User: The target is a DUF2513 domain-containing protein from Methylobacteriaceae.

Target sequence: MKRDMDLVRDLLLHIEGLLGRPGTNYLLEGWNDDMRLPGWEPEMVNHHLKMLADGGLIELCRSQPAGTGVMTMGLSWDGRDFLDTVRDPEVWKRTKEGASKMGGWTFGLLKDLGTAYLKHVAKERLGLDL

Starting antibody Fv: VH: EVQLVQSGAEVKKPGESLKISCKGSGYTDDWIFVGWVRQMPGKGLEWMGMILILFSVTRYSPSFQGQVTISADKSITTAYLQWSSLKASDTAMYYCARTEKIDGVRVLDPWGQGTLVTVSS VL: DIVMTQTPLSSPVTLGQPASISCRSSQSLVDDDGNTGLSWLQQRPGQPPRLLIYKVSNRFSGVPDRFSGSGAGTDFTLKISRVEAEDVGVYYCMQSVQAPLTFGGGTKVEIK

A model of the two together, with the target as the first chain:
Amino acid sequence: MKRDMDLVRDLLLHIEGLLGRPGTNYLLEGWNDDMRLPGWEPEMVNHHLKMLADGGLIELCRSQPAGTGVMTMGLSWDGRDFLDTVRDPEVWKRTKEGASKMGGWTFGLLKDLGTAYLKHVAKERLGLDL
Amino acid sequence: EVQLVQSGAEVKKPGESLKISCKGSGYTDDWIFVGWVRQMPGKGLEWMGMILILFSVTRYSPSFQGQVTISADKSITTAYLQWSSLKASDTAMYYCARTEKIDGVRVLDPWGQGTLVTVSS
Amino acid sequence: DIVMTQTPLSSPVTLGQPASISCRSSQSLVDDDGNTGLSWLQQRPGQPPRLLIYKVSNRFSGVPDRFSGSGAGTDFTLKISRVEAEDVGVYYCMQSVQAPLTFGGGTKVEIK
Repeated sequence: MKRDMDLVRDLLLHIEGLLGRPGTNYLLEGWNDDMRLPGWEPEMVNHHLKMLADGGLIELCRSQPAGTGVMTMGLSWDGRDFLDTVRDPEVWKRTKEGASKMGGWTFGLLKDLGTAYLKHVAKERLGLDL
Repeated sequence: EVQLVQSGAEVKKPGESLKISCKGSGYTDDWIFVGWVRQMPGKGLEWMGMILILFSVTRYSPSFQGQVTISADKSITTAYLQWSSLKASDTAMYYCARTEKIDGVRVLDPWGQGTLVTVSS
Repeated sequence: DIVMTQTPLSSPVTLGQPASISCRSSQSLVDDDGNTGLSWLQQRPGQPPRLLIYKVSNRFSGVPDRFSGSGAGTDFTLKISRVEAEDVGVYYCMQSVQAPLTFGGGTKVEIK
């Protein structure tokens, strides 16, 4: 099943919206109503939830389901940092262009490219040296 | 027209440091990716890594990670390749090339003229 | 890493006759968008490489139509329909689907 970084970003945004309540553990499962993402098949959602977990972008609970899905305490610090970096659609577009030219799609590379572009935009549009 | 001009040939001894350069001109935007390619005497081509010049974001071939440093000076649109301690096995021709995307695929064009590095006792 | 295997190692050719160079990859060069990231480079004696063919079969600007590329998946071919003296040099296939970018071992084309 192919990796889709747009789904990664959409999932992080969605999970952020679910985690407005402190202290809640969530079962994230692509077939559940609260994990319906327009344009994405539930099996794709589950595959990418696993990828977020393996990449350390969500905090895992000790107990995990035997089948599909993940039990999470929410976005990790790395997950929040990544999402904040690529949240803006123009930053995300430019990040993907850079990753495509560099031949890599690791979260670290995507974050570095996104951060670099954010600094560029801040300087060019707002005169801010970050 | 984009052009890449490299620094001149170098003759060095083992253990010495070296920094060679690749200066670009004729770019139409700031989103510039430059790669480094090694060609050992009588051998084929080896991709070493690349850099996004504006922000110094790098990616290395695993074979060259920790062996060289790729850096840039965005004020003069220049990429660098450097060694902290040269070995005789570093004797090679080193090319820079712009990494670009044409019709959805990555290509290397244009290429610099090459920098011959000779490391001998 | 994707291994690129190129044959023959040397291709001596009579002027005006065709040459054919094969390149095989250890895995498919079709990317997630359905594009095939296979290029051909020419390195004339004493010169840097230059781009000849990209995306399997697309001739780069300024490349004569006697050069053609073909293939799919893992098997690719560069053909020179009528070799001229200026075609002497080493030809490399290159994959750009994933880093590290990797090259075939090269094929030397020379006039016999």

Expert: All structures and binding outcomes here are predictions, with no measurements behind them.

User: Numbering each chain sequentially, what does VH Arg59→Gly do?

Expert: VH Arg59→Gly is predicted to weaken binding, so the starting design remains the reference. In CDR-H2, the arginine lies against target Met102 and hydrogen-bonds to the backbone of Met102 and Gly103, in a target loop. Glycine has no side chain to do either, which probably explains the loss, though the mutant cannot be placed reliably on the target.

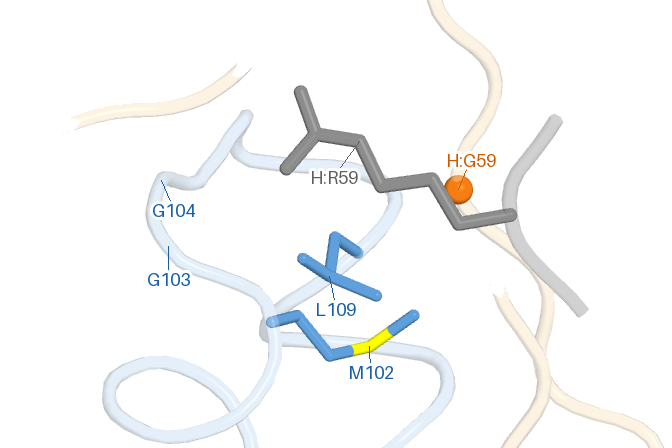
VH Arg59→Gly, with the old side chain in gray, the new residue in orange, and target Met102, Gly103, Gly104 and Leu109 in blue. Dashes in these pictures mark polar contacts in a single prediction; some don't hold up in repeat predictions, and the text doesn't count them.

User: What about VH Trp31→Asp together with VH Leu52→Phe?

Expert: Predicted affinity is higher with this pair, which becomes the reference. In CDR-H1, VH Trp31 rested on target Arg94 and Tyr117, whereas aspartate only grazes target Lys101 and Tyr117. In CDR-H2, VH Leu52 hardly reached target Met102 and Leu113, while phenylalanine settles against Leu113 and Tyr117. VL Asp32 also gains a backbone hydrogen bond to target Lys2. The ring may fill a hydrophobic space better, but neither change can be credited alone.

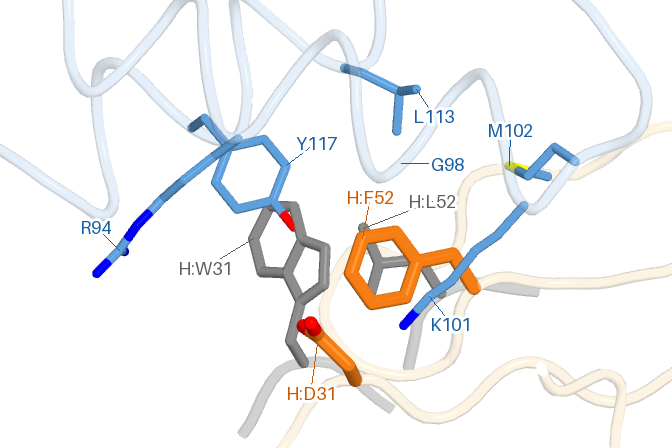
VH Trp31→Asp and Leu52→Phe, with target Arg94, Lys101, Met102, Leu113 and Tyr117.

User: And VH Phe55→His?

Expert: With histidine there, computed binding goes down. The CDR-H2 phenylalanine covers Ala116, Tyr117 and His120 on a target helix, and histidine keeps only Ala116. VH Asp31 gains a hydrogen bond to target Tyr117, but other contacts lapse, including VH Phe52 against target Leu113. A smaller, more polar ring seems less suited to this patch.

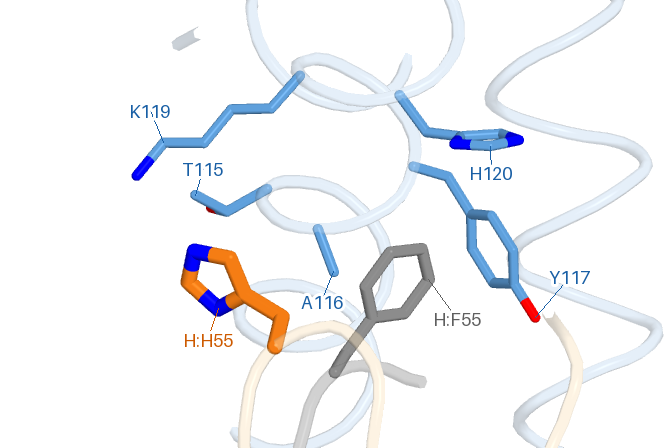
VH Phe55→His beside target Ala116, Tyr117 and His120.

User: How does VH Arg59→Trp fare?

Expert: The tryptophan mutant scores far below the reference. There, arginine hydrogen-bonds to the target backbone at Met102, Gly103 and Gly104. A bulky, rigid indole probably cannot reproduce that spread of bonds, although the mutant has no dependable bound arrangement to inspect.

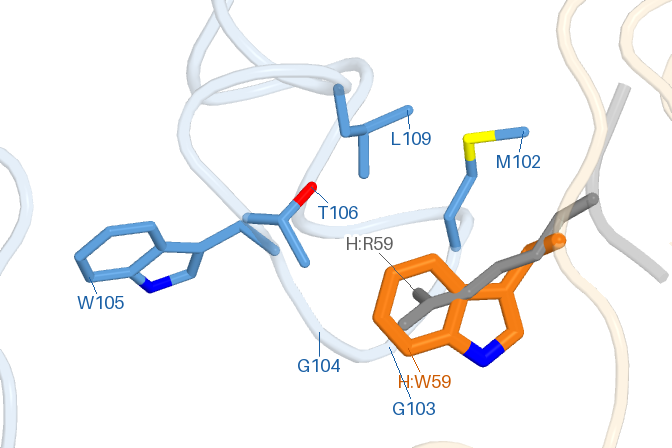
VH Arg59→Trp with target residues Met102 through Thr106 and Leu109.

User: What happens with VH Phe55→Leu?

Expert: Leucine is predicted to strengthen binding, and this mutant becomes the reference. It covers target Ala116, Tyr117 and His120 just as phenylalanine did, while VH Phe52 eases off target Leu113. An aromatic ring appears unnecessary here, but the contacts do not explain the gain.

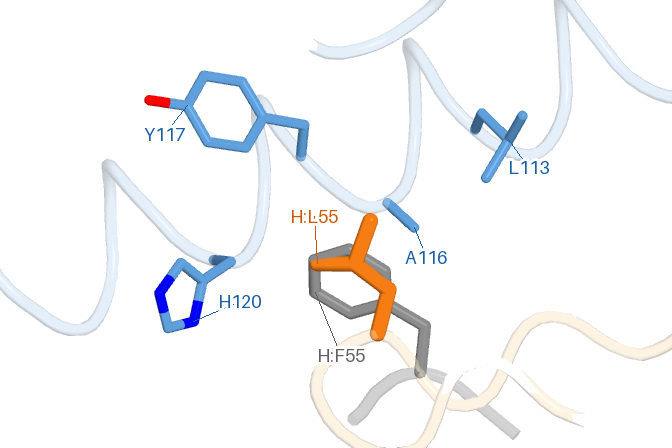
VH Phe55→Leu beside target Leu113, Ala116, Tyr117 and His120.

User: And VH Leu55→Asn?

Expert: Predicted affinity is much lower with asparagine. It keeps target Ala116 and hydrogen-bonds to the backbone of target Asp112, but gives up Tyr117 and His120. VH Asp31 and Asp30 pick up those residues, while the bonds from VH Arg59 to target Gly104 and VL Ala99 to target Gly103 disappear. Since asparagine is about leucine's size, polarity is the likely problem.

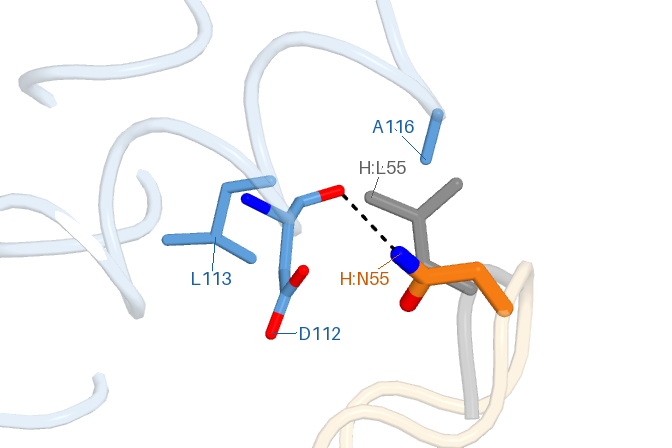
VH Leu55→Asn near target Asp112, Leu113 and Ala116, with the old binder overlaid on the new pose.

User: What does VH Phe52→Glu do?

Expert: Glutamate is expected to hurt binding badly. In the reference, phenylalanine only brushes target Met102 and Leu113. Glutamate retains just the light touch on Met102, and VH Leu54 loses target His120. Placing a charge beside these hydrophobic side chains probably costs more than such sparse contacts suggest.

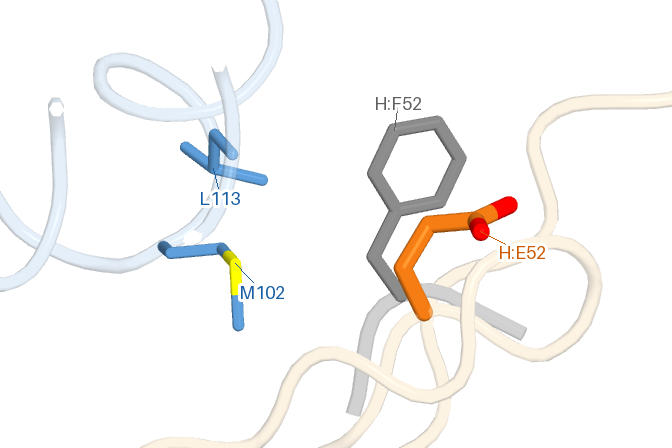
VH Phe52→Glu with target Met102 and Leu113.

User: How about VH Met50→Leu?

Expert: This mutant scores below the reference. Either CDR-H2 side chain sits against target Met102, but VH Arg59 now abandons the target backbone from Met102 to Gly104. It instead bonds to the backbone of target Gly108, leans on Leu109 and forms a salt bridge with Asp112. Branched leucine may alter the local fit, and the arginine's new partners apparently do not compensate.

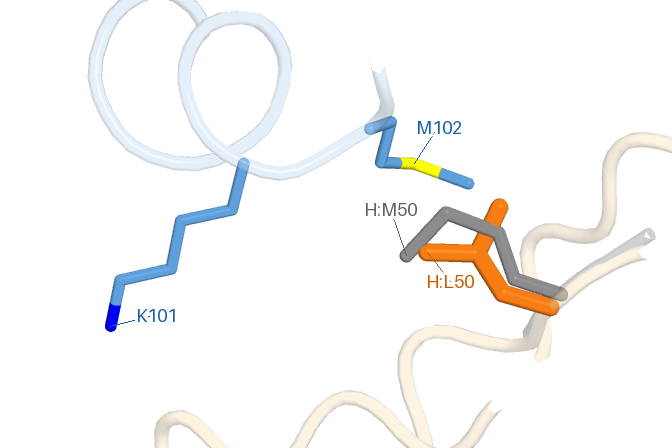
VH Met50→Leu with target Lys101 and Met102.

User: What comes of VH Arg106→Leu?

Expert: Computed binding goes up with leucine, making this the reference. The CDR-H3 arginine hydrogen-bonded to the backbone of target Ser100 and lay against Lys101 and Gly103. Leucine keeps only the Lys101 contact. The salt bridge from VH Glu100 to target Lys101 also goes, as does the hydrogen bond from VH Lys101 to target Ser100. These losses do not explain the gain, though removing a positive charge beside the target's lysine might.

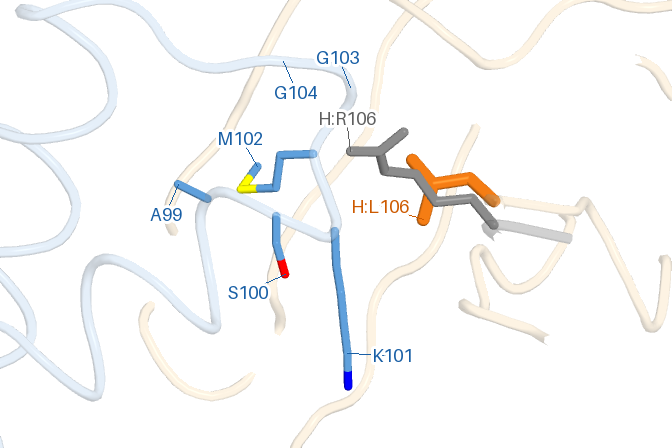
VH Arg106→Leu with target residues Ala99 through Gly104.

User: And VH Phe33→Trp?

Expert: Tryptophan is predicted to weaken binding greatly. The CDR-H1 phenylalanine nestles against target Gly98, Lys101 and Met102, where glycine's lack of a side chain allows a close approach. The larger ring may not fit, but the mutant's placement is too uncertain to confirm that.

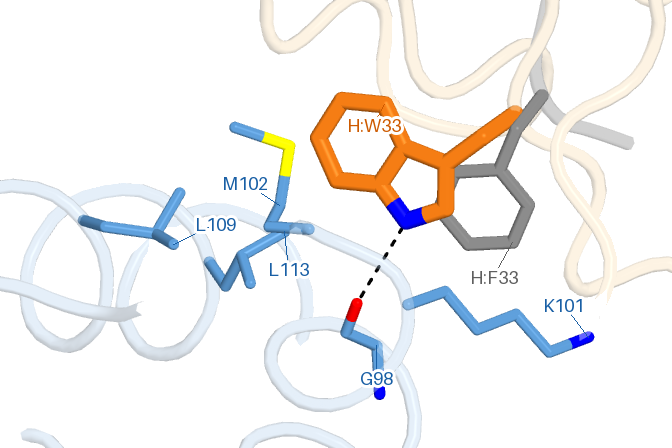
VH Phe33→Trp with target Gly98, Lys101, Met102, Leu109 and Leu113.

User: What about VL Leu101→Phe?

Expert: Predicted affinity is about the same with phenylalanine, so the reference keeps leucine. This CDR-L3 position had no consistent target contact. The ring reaches target Gly103, but that seems to add little.

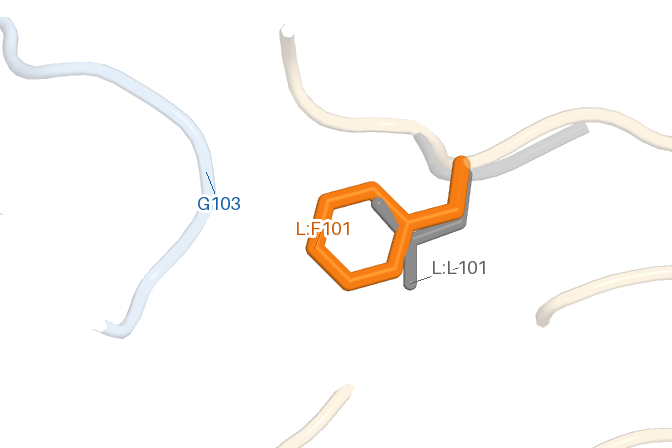
VL Leu101→Phe beside target Gly103.

User: How does VH Leu55→Phe fare in the current reference?

Expert: Phenylalanine scores roughly level, and leucine stays. Both cover target Ala116, Tyr117 and His120. VH Lys101 regains its hydrogen bond to target Ser100, while VH Leu54 loses target His120. Leucine's earlier advantage may therefore depend on the surrounding sequence, which now includes VH Leu106.

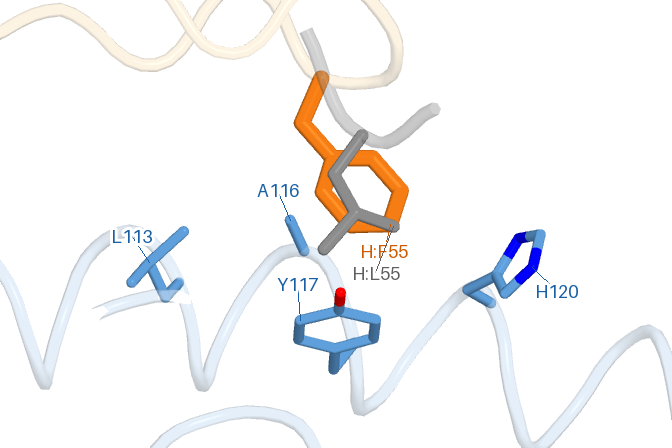
VH Leu55→Phe beside target Leu113, Ala116, Tyr117 and His120.

User: What about VH Asp31→Tyr with VH Phe33→Val?

Expert: Together they are expected to hurt binding. Where aspartate skimmed target Arg94 and Lys101, tyrosine presses against both and Glu97, with hydrogen bonds as well. Valine keeps target Lys101 and Met102 but loses Gly98. VH Arg59 again leaves its usual backbone partners for target Gly108, Leu109 and Asp112. That shift and the missing phenylalanine ring may outweigh the new contacts, but the two changes cannot be judged separately.

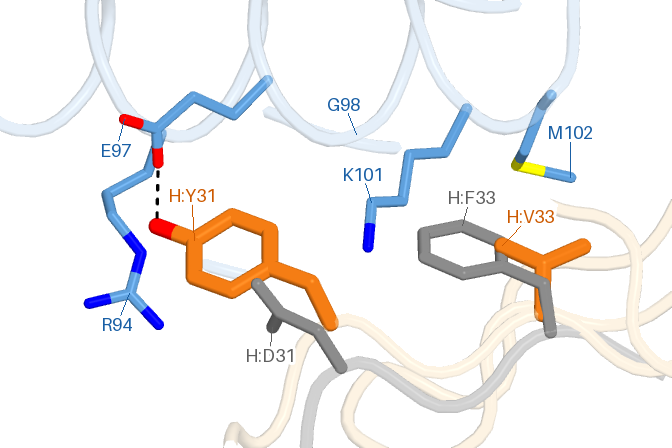
VH Asp31→Tyr and Phe33→Val, with target Arg94, Glu97, Gly98, Lys101 and Met102.

User: And VH Arg59→Lys with VL Asp33→Glu?

Expert: Computed binding goes down for this pair. Lysine rests on target Met102 and bonds to the backbone of Met102 and Gly104, but misses Gly103. In CDR-L1, glutamate loses aspartate's faint contact with target Lys2. Arginine's broad guanidinium group may span the loop better than a single amine, though either change could be responsible.

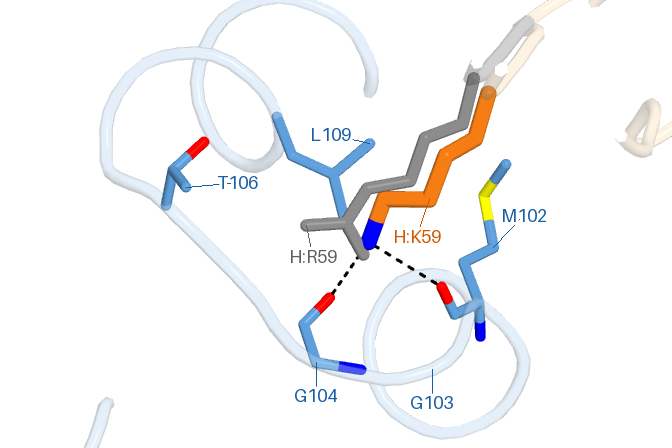
VH Arg59→Lys with target Met102, Gly103, Gly104, Thr106 and Leu109.

User: What does VL Val97→Gln do?

Expert: Glutamine leaves predicted affinity essentially unchanged, and the reference stands. The CDR-L3 valine only grazes target Gly103 and Gly104, and glutamine makes no lasting contact, so this position appears peripheral.

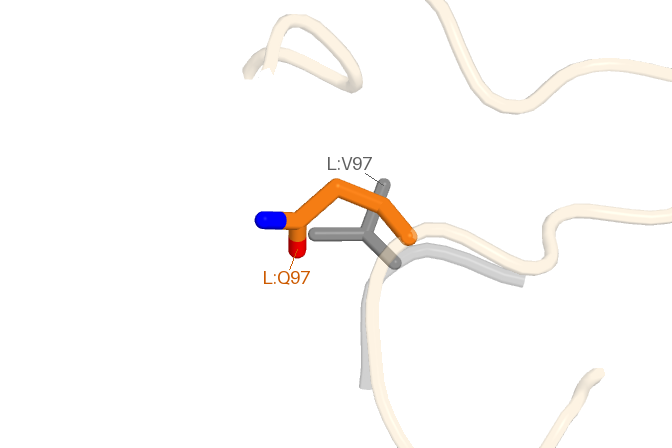
VL Val97→Gln, with no target residue near enough to be drawn.

User: Which design comes out best, and what does this target want?

Expert: The best carries VH Trp31→Asp, Leu52→Phe, Phe55→Leu and Arg106→Leu. Its predicted affinity is far higher than the starting design's, and its interface is modelled with confidence.

Final sequence: VH: EVQLVQSGAEVKKPGESLKISCKGSGYTDDDIFVGWVRQMPGKGLEWMGMIFILLSVTRYSPSFQGQVTISADKSITTAYLQWSSLKASDTAMYYCARTEKIDGVLVLDPWGQGTLVTVSS VL: DIVMTQTPLSSPVTLGQPASISCRSSQSLVDDDGNTGLSWLQQRPGQPPRLLIYKVSNRFSGVPDRFSGSGAGTDFTLKISRVEAEDVGVYYCMQSVQAPLTFGGGTKVEIK

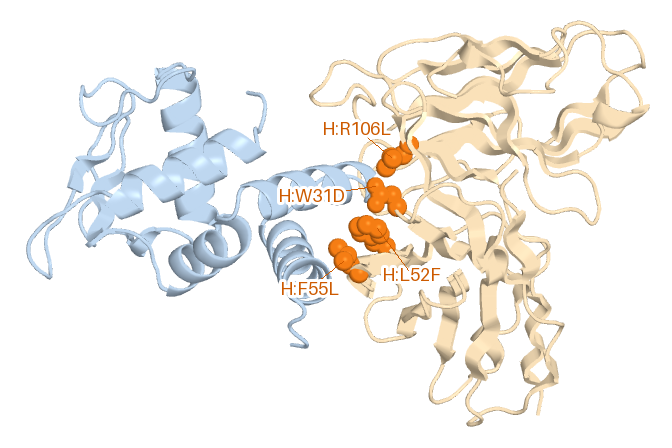
The whole final complex, with the target pale blue, the binder pale orange, and side chains that differ from the start as orange spheres.

The predictions favor hydrogen bonds to the backbone of the target's Met102–Gly104 loop, with hydrophobic packing alongside. Arginine at VH 59 supplies those bonds, joined by the backbone of VL Ala99. VH Phe33 and Met50 flank target Met102, and VH Phe52 and Val57 meet target Leu113. Leucine or phenylalanine at VH 55 covers target Ala116, Tyr117 and His120, while leucine is preferred to arginine at VH 106, beside target Lys101.

They disfavor replacing VH Arg59 or drawing it away from its loop, enlarging VH Phe33, and placing leucine at VH 50, a negative charge at VH 52 or a polar side chain at VH 55.